The target is a YCII-related domain-containing protein from an unclassified Corynebacterium: MKTFLITYMYDTESSTIDQLRPPHRVFLAQLKEEGKLVGSGRLVEGTGAGNAIIILQLSENSTIADVENLLEDDPFCNHNAIDGRTIQVWDPTLKIWD

The starting design is a 91-residue minibinder: SAYEAVVDIFERSRVLSDEDIEIIRQAVDEFIEELRSADPEERKDIRIDATWLAKLIELMLRRDEMSPENRRILQELYRRLEREIKESEQQ

A model of the two together, with the target as the first chain:
């Protein structure tokens, strides 16, 4: 399995983000039921950049381009509601999940 | 919103009660009314949200426990919502 860390950046006061949050949660729920979602959530406090993270676990032959295509189904993305995102391959050498 | 309540039910429960089914019915009824009454410009956004609600109901049907009667009701709500979404595309 190959793990990806996605970080979203958006205006935390955006009414568009707030309106899209319910269908965005359904998009994530679908990934969870497909066994692709390790976790997701908002970054509510800290010294780093970013407003939310999504952690995916996909097949070993998956690429960053595959993740880009998958994220096009996210309402946050296909309504152009986010200011930016980053996608990184992550090697979780210590984890409490499978 | 009724939609938000349905998402909360899915996230917090693996067993759907009679009350949960009525919350879902309310959300479906609200989206159907909005699809039928919306101006063409607004209808696209309403259809997108309704499509995601339909996907959530489908997930519930696969994942959650419920009485046989509630399963039949939820299946009918799913079919009604899907039909109205498709009809809204033909406007």
């Amino acid at each position: 399995m190959k793990t990806f860390l996605i970080t979203y950046m958006y205006d935390t006061e955006s009414s568009t983000i707030d309106q899209l949050r319910p269908p965005h949660r359904v998009f994530l729920a679908q990934l969870k039921e497909e066994g692709k979602l390790v976790g997701s959530g908002r970054l509510v406090e800290g010294t780093g950049a970013g407003n939310a993270i999504i952690i995916l676990q996909l097949s070993e032959n998956s690429t960053i381009a595959d993740v880009e295509n998958l994220l096009e189904d996210d309402p946050f993305c296909n309504h152009n509601a986010i200011d930016g995102r980053t996608i990184q391959v992550w090697d979780p050498t210590l984890k409490i999940w499978d | 919103s009724a939609y938000e309540a349905v998402v909360d039910i899915f996230e917090r429960s693996r067993v759907l009660s009679d009350e949960d089914i009525e919350i879902i019915r309310q959300a479906v009824d609200e989206f159907i009314e909005e699809l039928r009454s919306a101006d063409p410009e607004e209808r696209k956004d309403i259809r997108i949200d309704a499509t995601w609600l339909a996907k959530l109901i489908e997930l519930m049907l696969r994942r959650d426990e419920m009485s046989p009667e509630n399963r039949r009701i939820l299946q009918e709500l799913y079919r009604r919502l899907e039909r109205e979404i498709k009809e809204s595309e033909q406007q």

The site is a helical face of the target. From binder helix 1, Tyr3 and Glu4 rest on target Pro22, with Tyr3 also reaching Pro23, and Phe10 covers Ala29 and Glu33. Binder Val7 lies against target Arg25, which forms salt bridges with Asp8 and Glu11. Binder helix 3 supplies Ile48, Trp52, Leu56, Leu59 and Arg63, along a strip running from target His79 past Val26 to Glu33. All structures and outcomes here come from computation rather than experiment.

## Mutant 1

With Asp8Val and Glu11Arg, the binder is predicted to bind much more weakly. Both original carboxylates pair with target Arg25. The replacements remove them and bring a positive charge alongside, so repulsion is plausible, although the mutant cannot be placed reliably on the target.

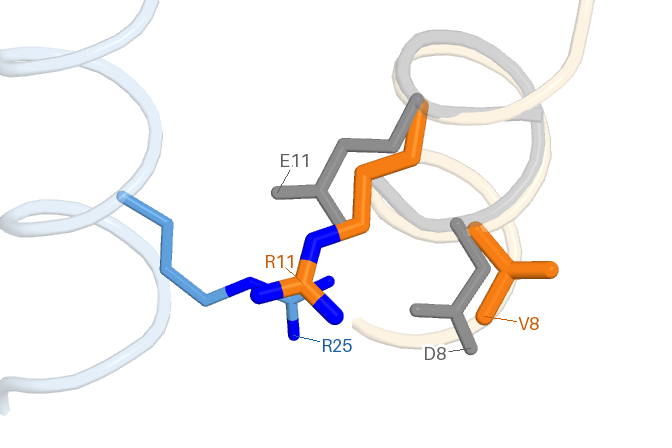
Asp8Val and Glu11Arg near target Arg25, overlaid on the parent's pose, with old side chains gray, new ones orange and target residues blue. Here and below, any dashes link polar atoms that lie close in one sampled model; the text goes by what most predictions agree on, which may be fewer bonds.

## Mutant 2

Glu11Asp, Asp45Thr and Leu59Ala are together disfavored by the calculation. Aspartate keeps the charge but may fall short of target Arg25, while alanine lacks the bulk that Leu59 sets against target Gln30 and Glu33. Asp45 only grazes target His79. The new contacts are uncertain.

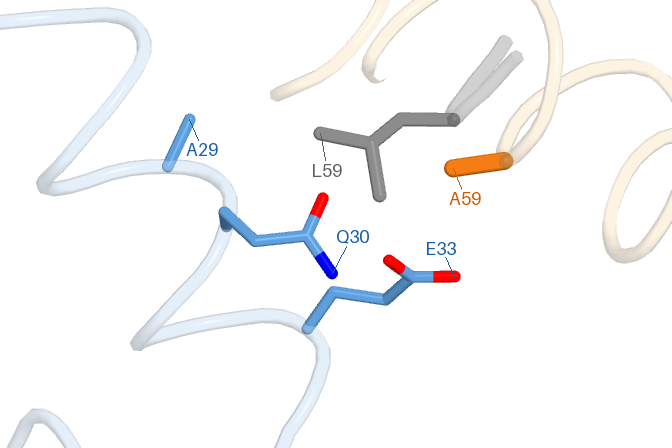
Leu59Ala with target Ala29, Gln30 and Glu33.

## Mutant 3

Predicted binding is far weaker with Glu11Gln and Asp49Glu. Glutamine has glutamate's reach but cannot form a salt bridge with target Arg25, suggesting that charge matters. Without a dependable pose, I cannot exclude a cost from lengthening Asp49, which just brushes target Pro23.

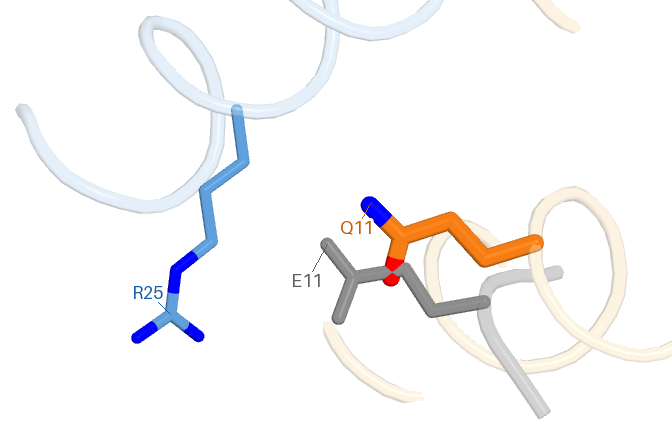
Glu11Gln beside target Arg25.

## Mutant 4

The combination of Tyr3Ala, Glu11Thr and Asp45Ala is predicted to destabilize the complex. It removes both the ring lying on target Pro22 and Pro23 and a charged partner of Arg25. Either loss could account for the result, and the mutant's placement is unresolved.

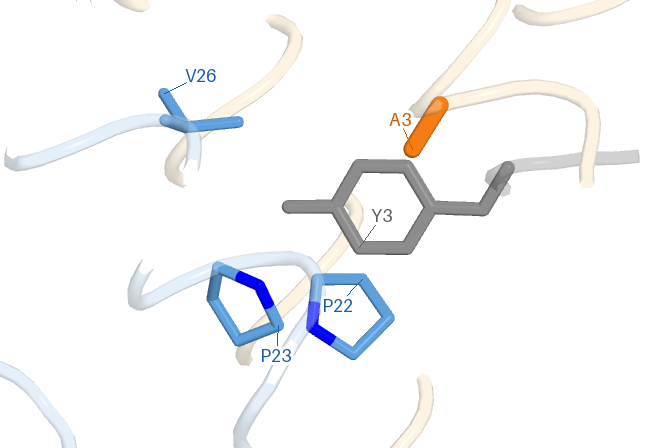
Tyr3Ala with target Pro22, Pro23 and Val26.

## Mutant 5

Trp52Tyr with Leu56Met gives weaker predicted binding. Trp52 occupies a nonpolar patch formed by target Pro23, Val26, Phe27 and Pro75, and Leu56 also rests on Val26. A hydroxyl may suit that patch poorly, or flexible methionine may pack less well; the model is too uncertain to say.

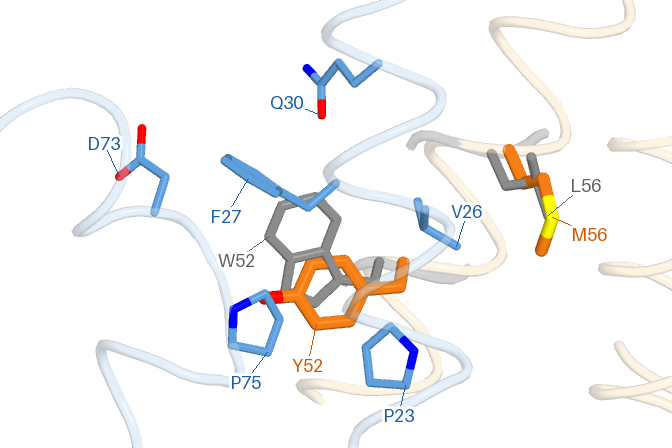
Trp52Tyr and Leu56Met near target Pro23, Val26, Phe27 and Pro75.

## Mutant 6

The calculation disfavors Val7Tyr with Lys55Arg. Val7 sits against target Arg25, where a large ring could cause crowding, whereas Lys55 makes only glancing contact with target Gln30. Crowding remains an inference, since no convincing arrangement emerges.

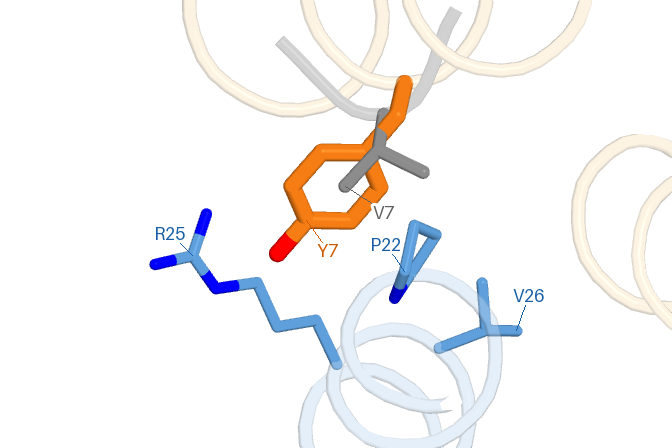
Val7Tyr among target Pro22, Arg25 and Val26.

## Mutant 7

A binder carrying Trp52Leu, Lys55Tyr and Arg63Lys is predicted to bind more weakly. Leucine offers the target's nonpolar patch no flat aromatic face, and lysine may not reproduce the salt bridge from Arg63 to target Glu33. Where these side chains and Tyr55 settle is unclear.

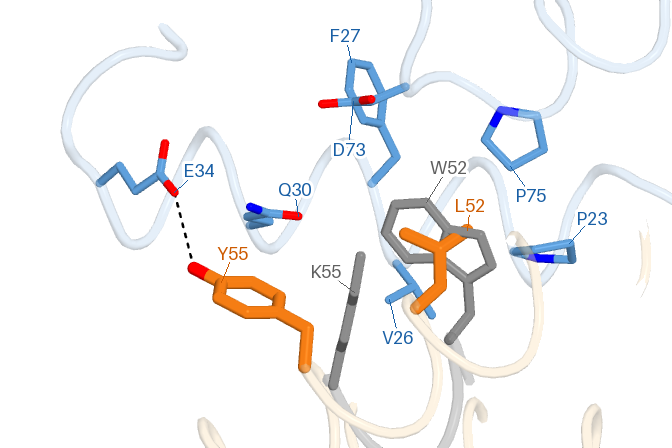
Trp52Leu and Lys55Tyr with target Pro23, Val26, Phe27, Gln30 and Pro75.

## Mutant 8

Val7Asp, Ile48Thr and Arg63Tyr together weaken predicted binding. An extra acid near target Arg25 sounds attractive, but it replaces a nonpolar contact. Threonine also offers target His79 less hydrocarbon than isoleucine does, and tyrosine gives up the ion pair with Glu33. No trustworthy pose separates these effects.

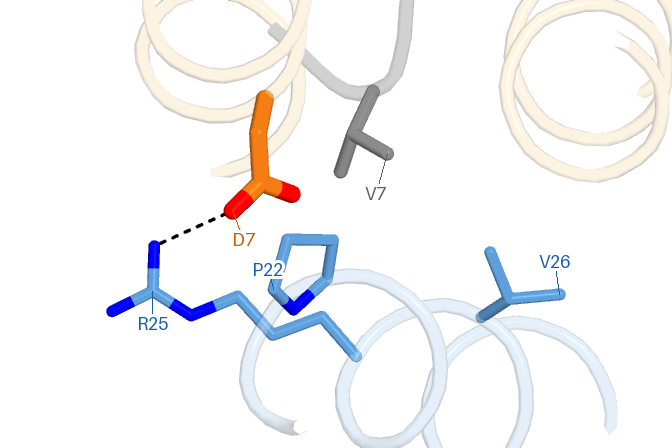
Val7Asp near target Pro22, Arg25 and Val26.

## Mutant 9

Tyr3Val, Leu59Arg and Arg63Ile are strongly disfavored by the calculation. The ring on target Pro22 and Pro23 goes, as does the leucine against Gln30 and Glu33. Moving the arginine back one helical turn might have preserved a bridge to Glu33, but the model gives no firm evidence of one.

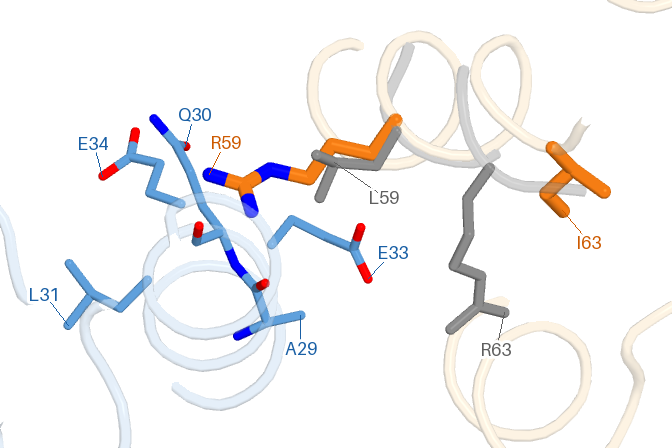
Leu59Arg and Arg63Ile near target Gln30 and Glu33, superposed on the parent's pose.

## Mutant 10

Glu4Gln with Glu11Lys is predicted to destabilize the complex greatly. Glutamine could plausibly pack on target Pro22 as Glu4 does, so I suspect the charge reversal facing Arg25, as in mutant 1. The binding geometry is undetermined.

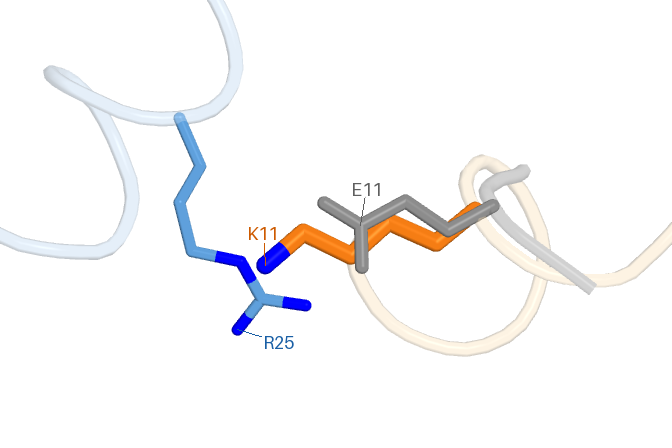
Glu11Lys beside target Arg25, laid onto the parent's pose.

## Mutant 11

With Asp45Glu and Leu56Phe, predicted binding is weaker. Position 45 stays acidic at the edge of the site, while the leucine on target Val26 becomes a rigid ring. That ring may fit badly near binder Trp52, though there are no reliable new contacts to check.

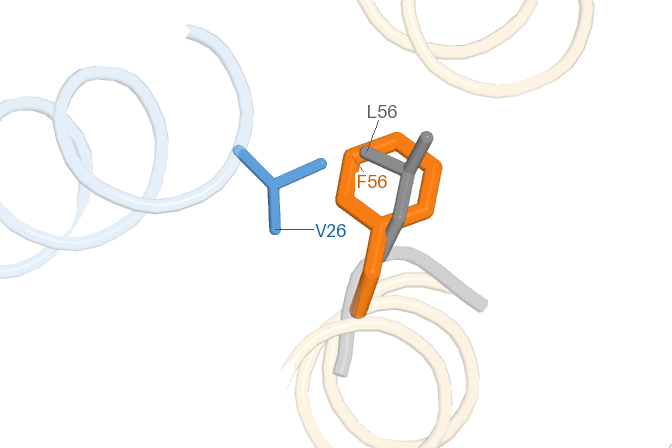
Leu56Phe against target Val26.

## Mutant 12

The mutant combining Tyr3Phe and Trp52Phe is predicted to bind much more tightly, and becomes the parent sequence. Phe3 keeps the contacts with target Pro22 and Pro23 and adds Val26. Phe52 covers Pro23, Val26, Phe27 and Pro75, just as tryptophan does, and binder Lys55 now packs against target Gln30.

Both replacements retain an aromatic ring while shedding a polar group, the tyrosine hydroxyl or the indole NH. Burying such groups without a hydrogen-bond partner is costly, which may explain the gain on this nonpolar surface. That reading fits the earlier mutants with Ala or Val at position 3 and Tyr or Leu at 52, but neither phenylalanine can be credited alone.

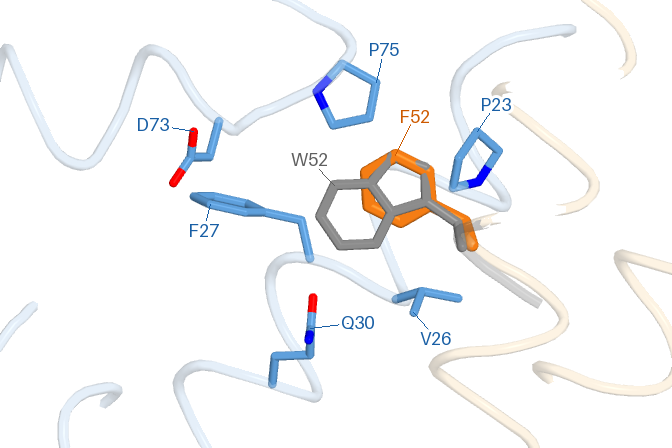
Trp52Phe with target Pro23, Val26, Phe27 and Pro75.

## Mutant 13

Glu4Gly, Glu11Pro and Leu56His make predicted binding far weaker than that of the new parent sequence. Glycine and proline both tend to unsettle a helix, proline cannot keep the bridge to target Arg25, and histidine brings polarity to target Val26. The mutant finds no well-defined position.

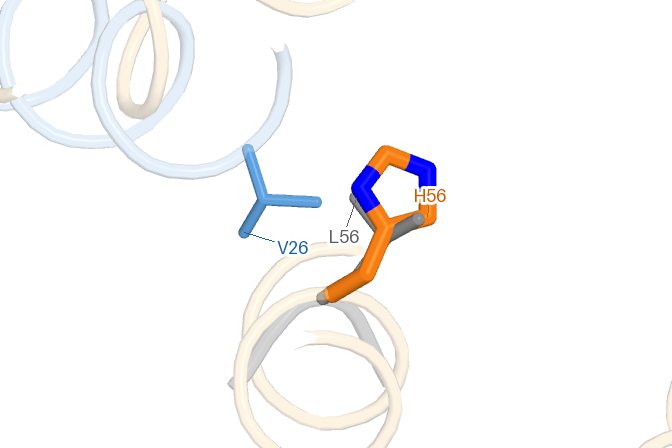
Leu56His beside target Val26, overlaid on the parent's pose.

## Mutant 14

The calculation strongly disfavors Phe3Tyr with Arg80Glu. Restoring the hydroxyl near target Pro22, Pro23 and Val26 is the obvious suspect, because binder Arg80, on helix 4, has no lasting contact with the target. Reversing its charge could still affect the binder's own fold, and the pose is too doubtful to decide.

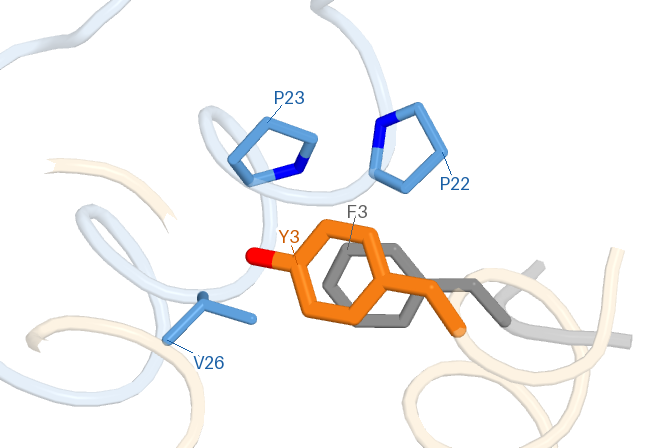
Phe3Tyr with target Pro22, Pro23 and Val26.

## Mutant 15

Val7Tyr, Lys55Gln and Arg63Gln are predicted to destabilize the complex severely. Val7 now nestles against target Pro22 and Arg25, where tyrosine may again be too large. The glutamines replace the lysine on target Gln30 and the charge paired with Glu33. Their own contacts cannot be established.

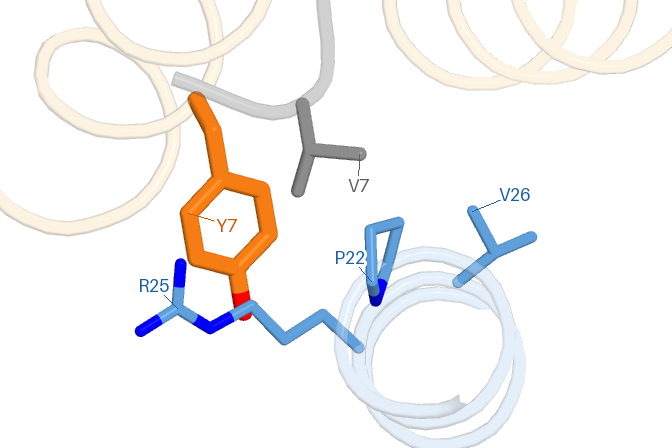
Val7Tyr near target Pro22, Arg25 and Val26.

## Mutant 16

With Glu4His and Leu59Gln, the binder is predicted to bind far more weakly. Glu4 only skims target Pro22 and Arg25 in this parent sequence, whereas Leu59 lies across Ala29, Gln30 and Glu33. Lost nonpolar packing seems the likelier cause, in keeping with the Ala59 and Arg59 mutants, although the placement is again ambiguous.

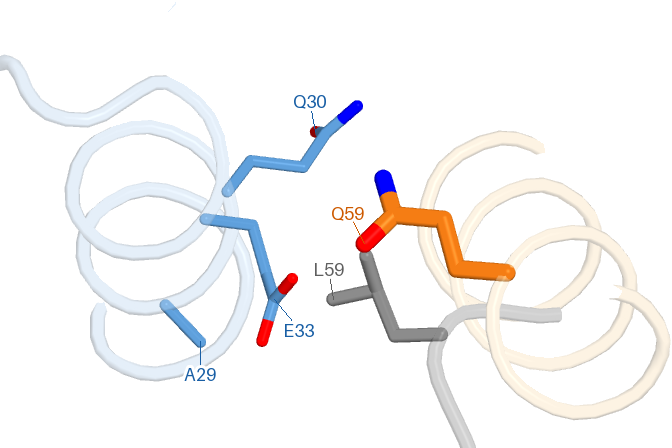
Leu59Gln with target Ala29, Gln30 and Glu33.

## Mutant 17

Lys44Arg, Asp45Leu and Asp49Gln are strongly favored by the calculation, and all are carried forward. Where Asp45 grazes target His79, Leu45 packs against Gln19 and Leu20. Gln49 turns a marginal contact with target Pro23 into packing on both Pro23 and Gln19. Arg44 reaches His79 only lightly, where lysine has no steady contact.

Elsewhere, binder Arg14 gains a salt bridge to target Glu33, while Phe52 loses its contact with target Phe27, Lys55 with Gln30 and Leu59 with Ala29. The gain probably comes from covering more of the target with uncharged side chains. Earlier mutants with Thr, Ala or Glu at 45, or Glu at 49, offered less nonpolar surface or kept the charge, though all carried other replacements too.

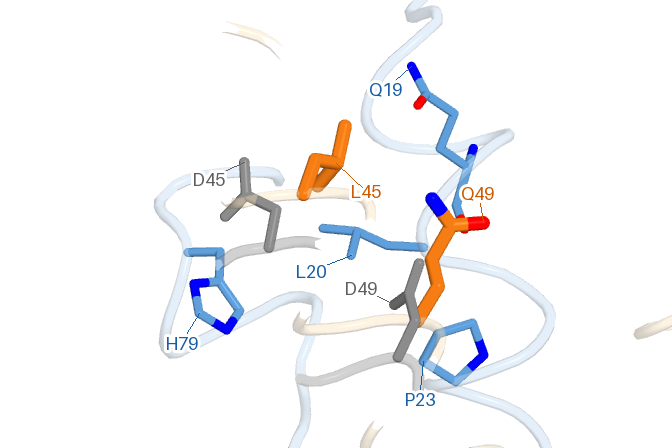
Asp45Leu and Asp49Gln with target Gln19, Leu20, Pro23 and His79.

## What the target wants

The best design is mutant 17, predicted to bind much more tightly than the start, with a confidently modelled interface: SAFEAVVDIFERSRVLSDEDIEIIRQAVDEFIEELRSADPEERRLIRIQATFLAKLIELMLRRDEMSPENRRILQELYRRLEREIKESEQQ

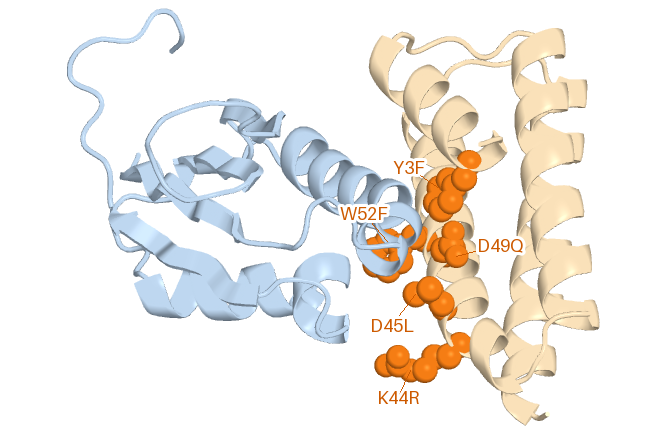
The final complex, with the target pale blue, the binder pale orange and side chains that differ from the start as orange spheres.

The predictions favor a nonpolar center flanked by complementary charges. Phenylalanines at binder positions 3 and 52 cover target Pro22, Pro23, Val26 and Pro75, supported by compact Val7 and by Leu56 and Leu59. At one end, Leu45 and neutral Gln49 extend the interface over target Gln19 and Leu20, with Ile48 on His79. Target Arg25 is met by Asp8 and Glu11, and target Glu33 by Arg14 and Arg63, with Phe10 packed alongside.

The calculation disfavors mutants that shorten, neutralize or reverse Glu11, remove the rings at 3 and 52 or give them hydroxyls, put tyrosine or aspartate at 7, or replace Leu56, Leu59 or Arg63. Because every mutant combines replacements, these preferences are inferred from recurring patterns, and none is established for a single position.